# Nanobody design against an endonuclease/exonuclease/phosphatase family protein

The target is an endonuclease/exonuclease/phosphatase family protein from Actinomycetes.

Target sequence: MGFTATATTANSVTTSGGVAQLTYNPGRIAPSNSAWSASRKPLAAEFTFGGEKFFLIANHFVSKGEDYSLHSQYQDPARASETQRTSQAAQVNSFTDSILAAQSTANVIVLGDLNDYQFSTTLSTLEGGVLTDLVDTLPASQQYTYVYDGNSQVLDHTLVSSAITSYDYDIVHINSEFPDQTSDHDPQVVRITP

Starting nanobody, numbered sequentially: QVQLVESGGGLVRPGGSLRLSCAASGSISSFFKMGWYRQAPGKQRELVARIKSDGYTNYADSVKGRFTISRDNAKNAVYLQMNSLKPEDTAVYYCNAFDPTTRNGNYWGQGTQVTVSS

Structure prediction before any mutation:
Amino acid sequence: MGFTATATTANSVTTSGGVAQLTYNPGRIAPSNSAWSASRKPLAAEFTFGGEKFFLIANHFVSKGEDYSLHSQYQDPARASETQRTSQAAQVNSFTDSILAAQSTANVIVLGDLNDYQFSTTLSTLEGGVLTDLVDTLPASQQYTYVYDGNSQVLDHTLVSSAITSYDYDIVHINSEFPDQTSDHDPQVVRITP
Amino acid sequence: QVQLVESGGGLVRPGGSLRLSCAASGSISSFFKMGWYRQAPGKQRELVARIKSDGYTNYADSVKGRFTISRDNAKNAVYLQMNSLKPEDTAVYYCNAFDPTTRNGNYWGQGTQVTVSS
């Protein structure tokens, strides 16, 4: 399959017979928007699995690495980078809304390193009343994907639209709890049954 | 908690017009998005129109060019102007508002009936 997405290839949503379609597969979401300044542009793709179409939006929001350490002097974890992450979330949610406007039953999966907590304004904005953050379905003791300086956090998320009702979700704690690791973030596993 | 109250529904002939209103019990300035959904008997609830805090709008394809959503922050209200109504527009219409800064900030009205019939 011959599509190659670039930083300037902006995706949009059309419909054919009530079925949502992307104008590029894959393509970027609002790649010229200032929300993505010095940041990775999200990638939207569509694929068919089990006779059903799925939309996948892969993300890497701006990190907290440009902020002061939360461990040191702040009582409130809000940081300068949080404003940009919330703007990034708004752009991805707007694209999700366009998919769901074209097809209310669309299977939408939004995932990646979102660099914010499940209870943050960033994640709430991304959810936008239309997506469920699967981290919230786990027991509280398992809700972390990142450990920094002895503190655990949830920074990686998988969110799904309401049409996706049959799934298993887990976080594999191989990086955040062990010194032999390939990333400082734990991978996530989602099984979706069409 | 924010309460949303719809009004303006009713019975109208095909080709007619109605204007739905949704009044919020508090300021709507914090709402990231507000909108209208509808549900016909035996069908899933579907988006009709949505308006975001930056003014961006979405419309279902079935209503594009016929329906217009707007918001009035001074009156804490959102409106749906429905023109050229068809029997297929018959449904209960629900107002929805989403506030990302509040826990459980996804609010729904109780709905208003719209019936388009000869």

All structures and binding outcomes here come from computed models of the complex, not from measurement.

## Position 58 in CDR2

Design 1 introduces N58V, which is predicted to impair binding. The binder's Asn58 lies against target Asp97; valine keeps that contact and also reaches target Ala101. The added contact does not explain the decline, and the starting sequence remains the incumbent.

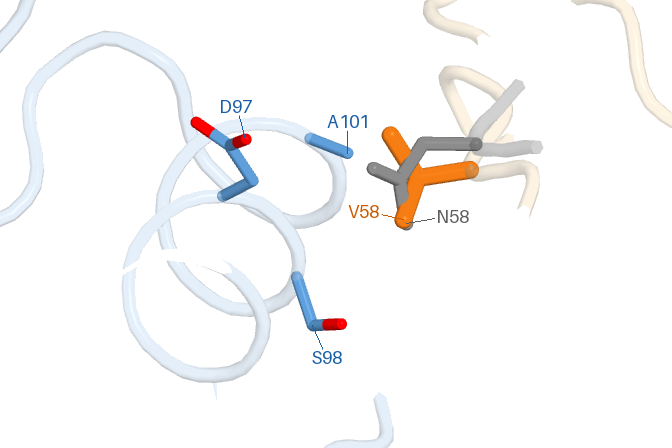
N58V beside target Asp97, Ser98 and Ala101, with the old side chain gray, the new one orange and target residues blue. Dashes in these pictures mark polar contacts in a single prediction; the text counts only contacts that most of the models share.

Design 2 tries N58M, also predicted to be damaging. Methionine is longer and more flexible than the asparagine resting on target Asp97, but its placement is too uncertain to show what it touches. The change is dropped.

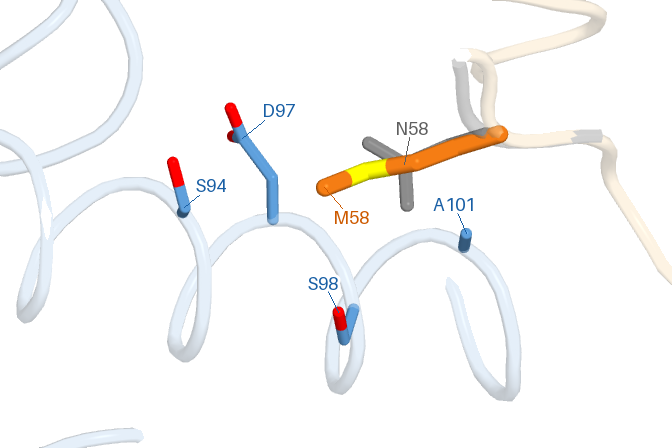
N58M near target Ser94, Asp97, Ser98 and Ala101.

## CDR3 and CDR2 along the target helices

Design 3 combines N58V with P100N in CDR3 and is predicted to improve binding. Val58 still meets target Asp97. Like proline, Asn100 makes a backbone hydrogen bond to target Ser124, but it replaces nonpolar packing on target Thr125 with a hydrogen bond. Binder Arg103 gains a salt bridge to target Asp136 and binder Asn106 bonds to the target Gly129 backbone, while binder Lys52 loses its salt bridge to Asp97. Since N58V alone was unfavorable, P100N appears to make the difference. Both changes enter the incumbent.

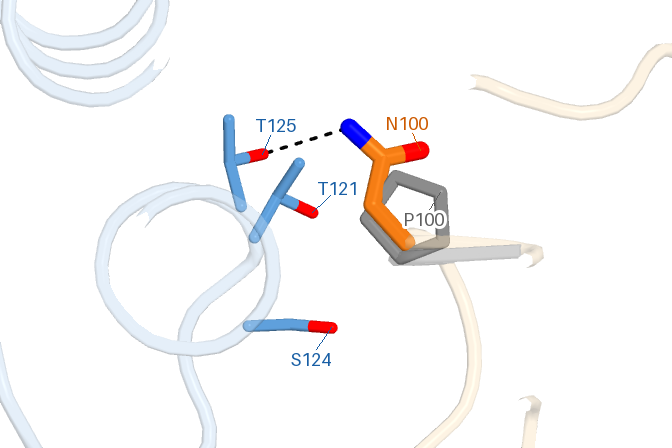
P100N beside target Thr121, Ser124 and Thr125.

Design 4 pairs N100D with N106F and is predicted to impair binding severely. It puts a negative charge beside target Ser124 and Thr125, and a ring at the position that bonded to target Gly129. No reliable binding arrangement emerges, and either change could be responsible. Neither is kept.

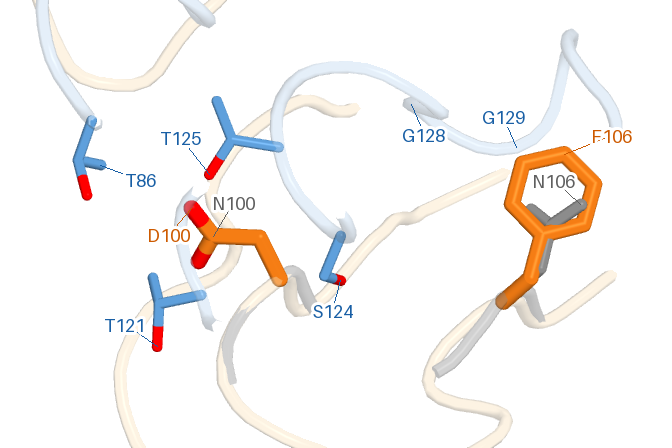
N100D and N106F laid onto the earlier design's pose, near target Ser124, Thr125, Gly128 and Gly129.

In design 5, the CDR2 change Y56W is predicted to be advantageous. Tyrosine rests on target Ser94, whereas tryptophan spans both Ser94 and Asp97. The broader ring probably covers more of this helix, outweighing the loss of binder Arg103's salt bridge to target Asp136. This design becomes the incumbent.

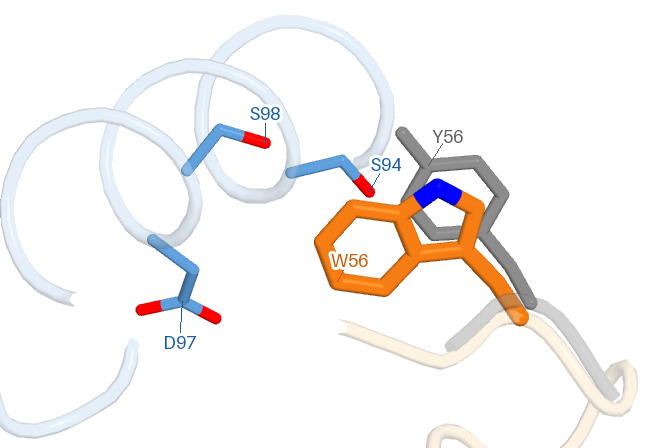
Y56W beside target Ser94, Asp97 and Ser98.

Design 6 carries Y59M and F98Q, together predicted to be highly damaging. Binder Tyr59 only grazes target Ala101, while binder Phe98 lies across target Ser124, Gly128 and Gly129. Losing the latter ring is a plausible cause, but the changes cannot be separated and the modelled pose is uncertain. Both are discarded.

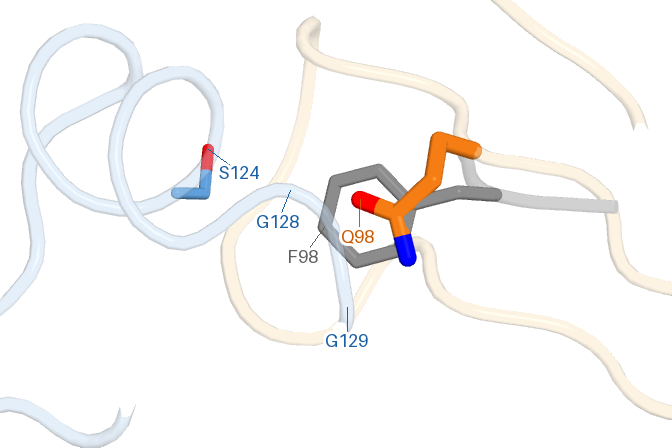
F98Q near target Ser124, Gly128 and Gly129.

## Around target Ser124 and Thr125

Design 7 makes the CDR1 change F32I, and predicted binding is sharply impaired. Phenylalanine bridges target Ala90 and Thr125, which lie in separate helices. Isoleucine touches only Thr125 and the binder shifts, suggesting that the ring helps seat it. The incumbent keeps Phe32.

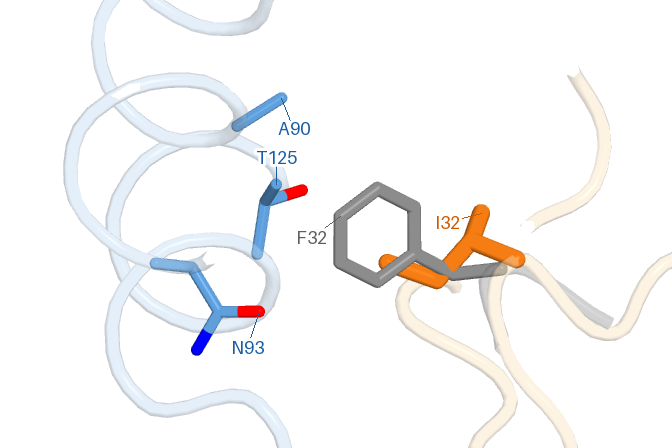
F32I beside target Ala90, Asn93 and Thr125.

Design 8, with W56R and N100P, is predicted to impair binding greatly. A flexible, charged side chain replaces the ring on target Ser94 and Asp97, and proline cannot donate a hydrogen bond to target Thr125. The model gives no dependable pose, so neither change can be singled out, and the pair is dropped.

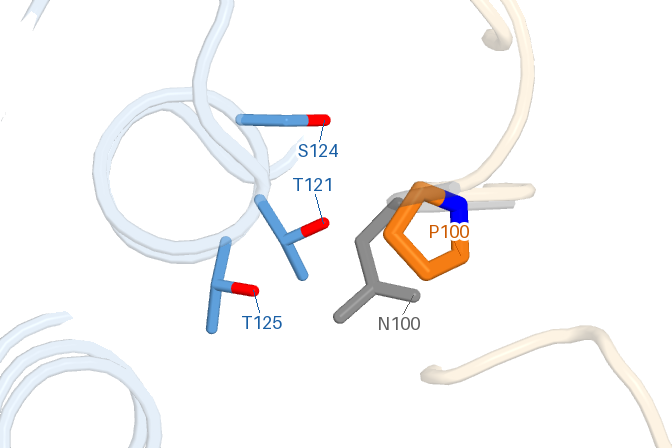
N100P laid onto the earlier design's pose, near target Thr121, Ser124 and Thr125.

Design 9 tests N100D alone, which is predicted to be strongly damaging. Aspartate keeps asparagine's contacts with target Ser124 and Thr125, and binder Arg103 even regains its salt bridge to target Asp136. The contacts therefore do not explain the result; the cost of partly burying a negative charge might. Asn100 stays.

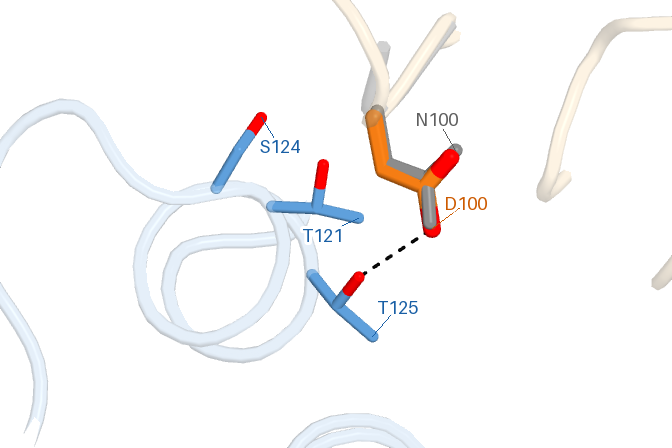
N100D beside target Thr121, Ser124 and Thr125.

For design 10, F98L, the prediction is a large impairment of binding. Phenylalanine covers target Ser124, Gly128 and Gly129, whereas the leucine variant has no well-defined pose. Glycines leave the backbone exposed, and a flat ring probably fits that surface better than a branched chain. The incumbent is unchanged.

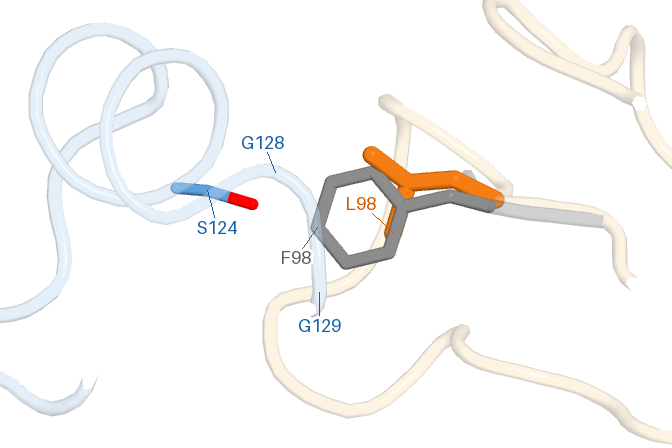
F98L laid onto the earlier design's pose, near target Ser124, Gly128 and Gly129.

Design 11 joins F98Y with N100Y and is predicted to impair binding. Tyr98 keeps the ring's packing and adds a hydrogen bond to the target Ser124 backbone. Tyr100 retains its backbone bond to Ser124 but packs against target Thr121 and loses Thr125. Binder Arg103 gains polar contacts with target Gln118, Glu127 and Asp136, yet these evidently do not compensate. The pair is not adopted.

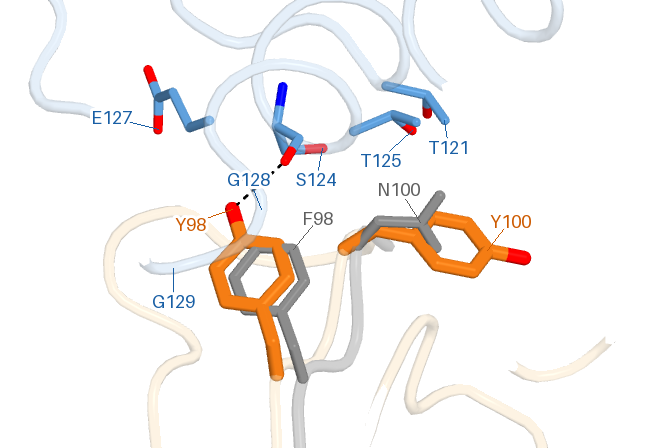
F98Y and N100Y among target Thr121, Ser124, Thr125, Gly128 and Gly129.

Design 12 takes F98Y alone, which is predicted to improve binding. The ring still covers target Ser124, Gly128 and Gly129, and its hydroxyl offers a likely source for the new bond to the Ser124 backbone. Binder Arg103 also engages target Asp136 and the Gln118 backbone. This design becomes the incumbent, and the comparison points to N100Y as the liability in design 11.

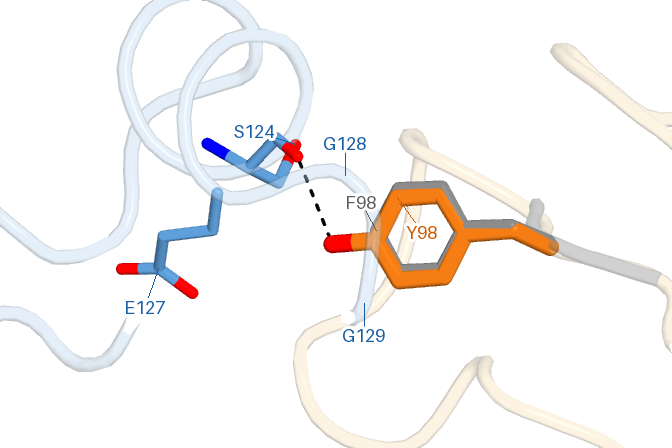
F98Y beside target Ser124, Glu127, Gly128 and Gly129.

## CDR1 and the other binding loops

Design 13 combines F32Y with N100P and is predicted to be damaging. Tyr32 preserves the packing on target Ala90 and Thr125, but Pro100 forfeits the hydrogen bond to Thr125. Binder Arg103 loses its bonds to target Gln118 and Asp136, and binder Val58 leaves target Ser98. Neither change is carried forward.

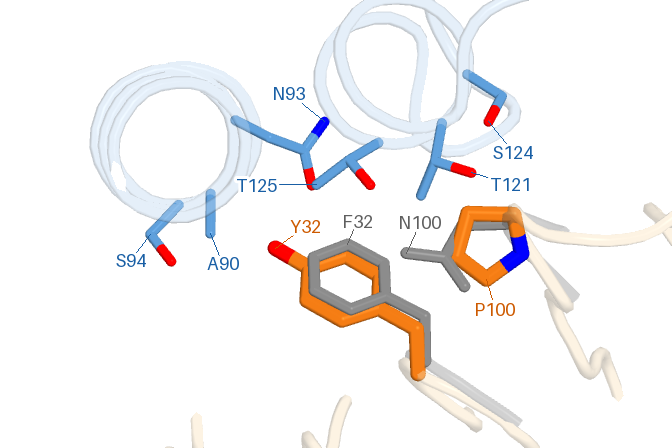
N100P and F32Y near target Ala90, Asn93, Ser124 and Thr125.

In design 14, F32T is predicted to impair binding. Threonine seems too short to reach target Ala90 and Thr125 as phenylalanine does, and it makes no lasting target contact. A new salt bridge from binder Arg103 to target Glu127 does not offset this, and Phe32 stays.

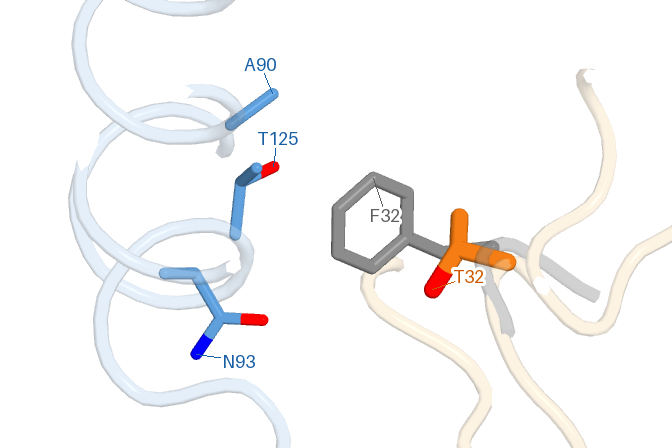
F32T near target Ala90, Asn93 and Thr125.

Design 15 pairs F32Y with T101G, and the combination is predicted to be tolerated. Tyr32 holds target Thr125 but not Ala90, and glycine gives up binder Thr101's marginal contact with target Ser124. Binder Arg103 also loses its bond to target Gln118. With no clear gain, the incumbent stands.

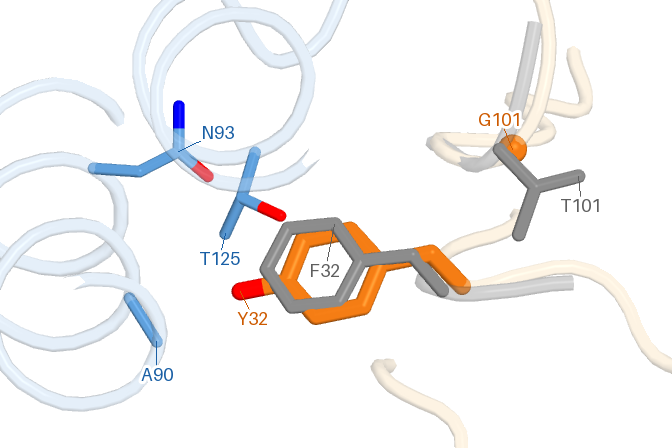
F32Y and T101G, with target Ala90, Asn93 and Thr125.

Design 16 restores the starting CDR2 through W56Y and V58N, which is predicted to impair binding heavily. In the incumbent, Trp56 covers target Ser94 and Asp97, and Val58 meets target Ser98 and Ala101. The reverted design has no trustworthy pose. The CDR2 pair appears to matter, though valine's own share is unresolved, and the incumbent retains both residues.

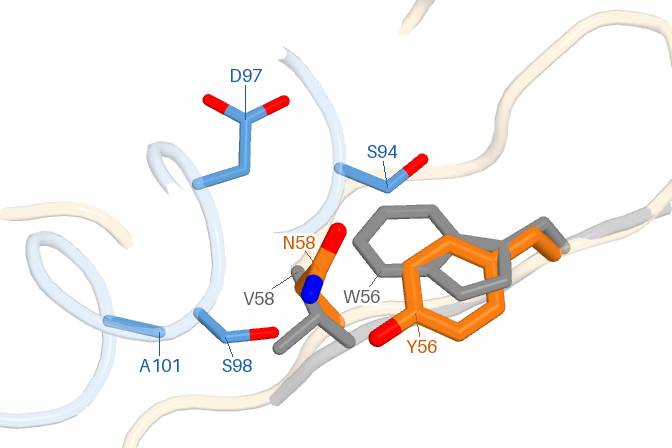
W56Y and V58N laid onto the earlier design's pose, near target Ser94, Asp97, Ser98 and Ala101.

Design 17 isolates F32Y, predicted to be neutral. The ring keeps its contact with target Thr125 while losing Ala90, so an aromatic side chain seems sufficient here. This implicates N100P in the decline of design 13. The incumbent is unchanged.

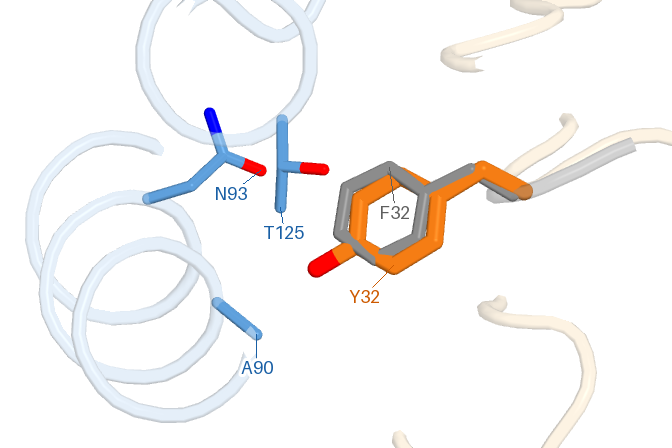
F32Y beside target Ala90, Asn93 and Thr125.

Design 18 introduces T102V, which is predicted to be tolerated. Binder Thr102 only brushes target Ser124, and the similarly sized valine makes no persistent contact, consistent with a peripheral position. Binder Arg103 loses its bond to target Gln118 at little apparent cost. The change is not kept.

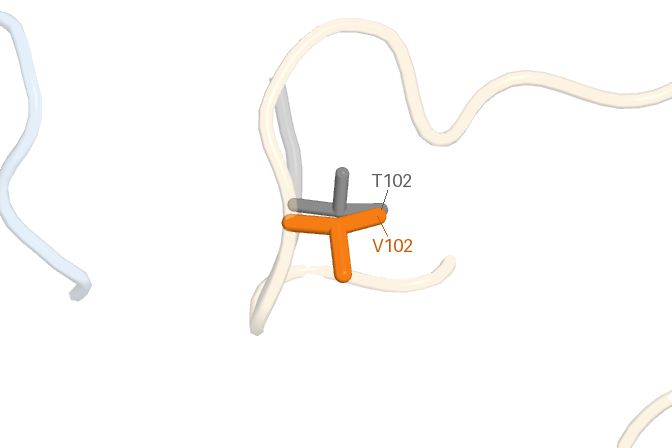
T102V, with no target residue close enough to be drawn.

## The resulting complex

The best overall is design 12, carrying Y56W, N58V, F98Y and P100N. It is predicted to bind far better than the starting nanobody, with a confidently modelled interface.

Final sequence: QVQLVESGGGLVRPGGSLRLSCAASGSISSFFKMGWYRQAPGKQRELVARIKSDGWTVYADSVKGRFTISRDNAKNAVYLQMNSLKPEDTAVYYCNAYDNTTRNGNYWGQGTQVTVSS

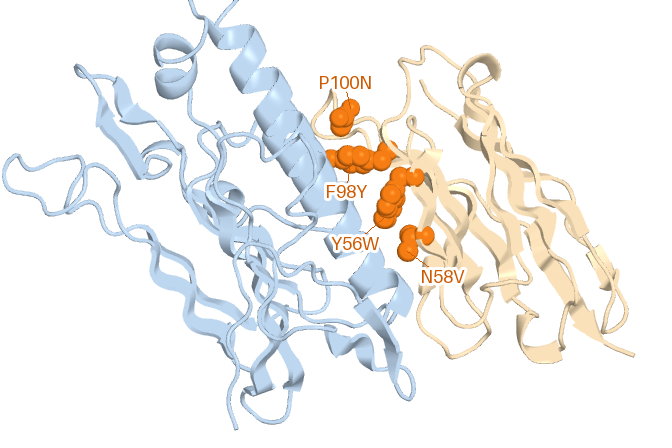
The final complex, with the target pale blue, the binder pale orange and the side chains that differ from the start as orange spheres.

## What the target wants from a binder

The predictions favor flat aromatic side chains at three binder positions. Position 32 takes phenylalanine or tyrosine against target Thr125. Position 56 prefers tryptophan to tyrosine over target Ser94 and Asp97. Position 98 does best with tyrosine, which covers target Ser124, Gly128 and Gly129 while bonding to the backbone. At position 100 they favor asparagine, a small, uncharged hydrogen-bonding partner for target Thr125. Val58 fits beside target Ser98 and Ala101 in this combination, although it was unfavorable alone.

Basic binder residues supply much of the modelled polar interface: Lys33 and Arg50 pair with target Asp97, Lys52 bonds to target Asn93 and Ser94, and Arg103 reaches target Asp136. None was changed, so their importance is inferred from contacts alone. Binder positions 101 and 102 appear permissive.

The predictions disfavor nonaromatic residues at binder positions 32 and 98, methionine at 58, and aspartate, tyrosine or proline at 100. Extra salt bridges from Arg103 do not rescue designs with those unfavorable changes in which they appear.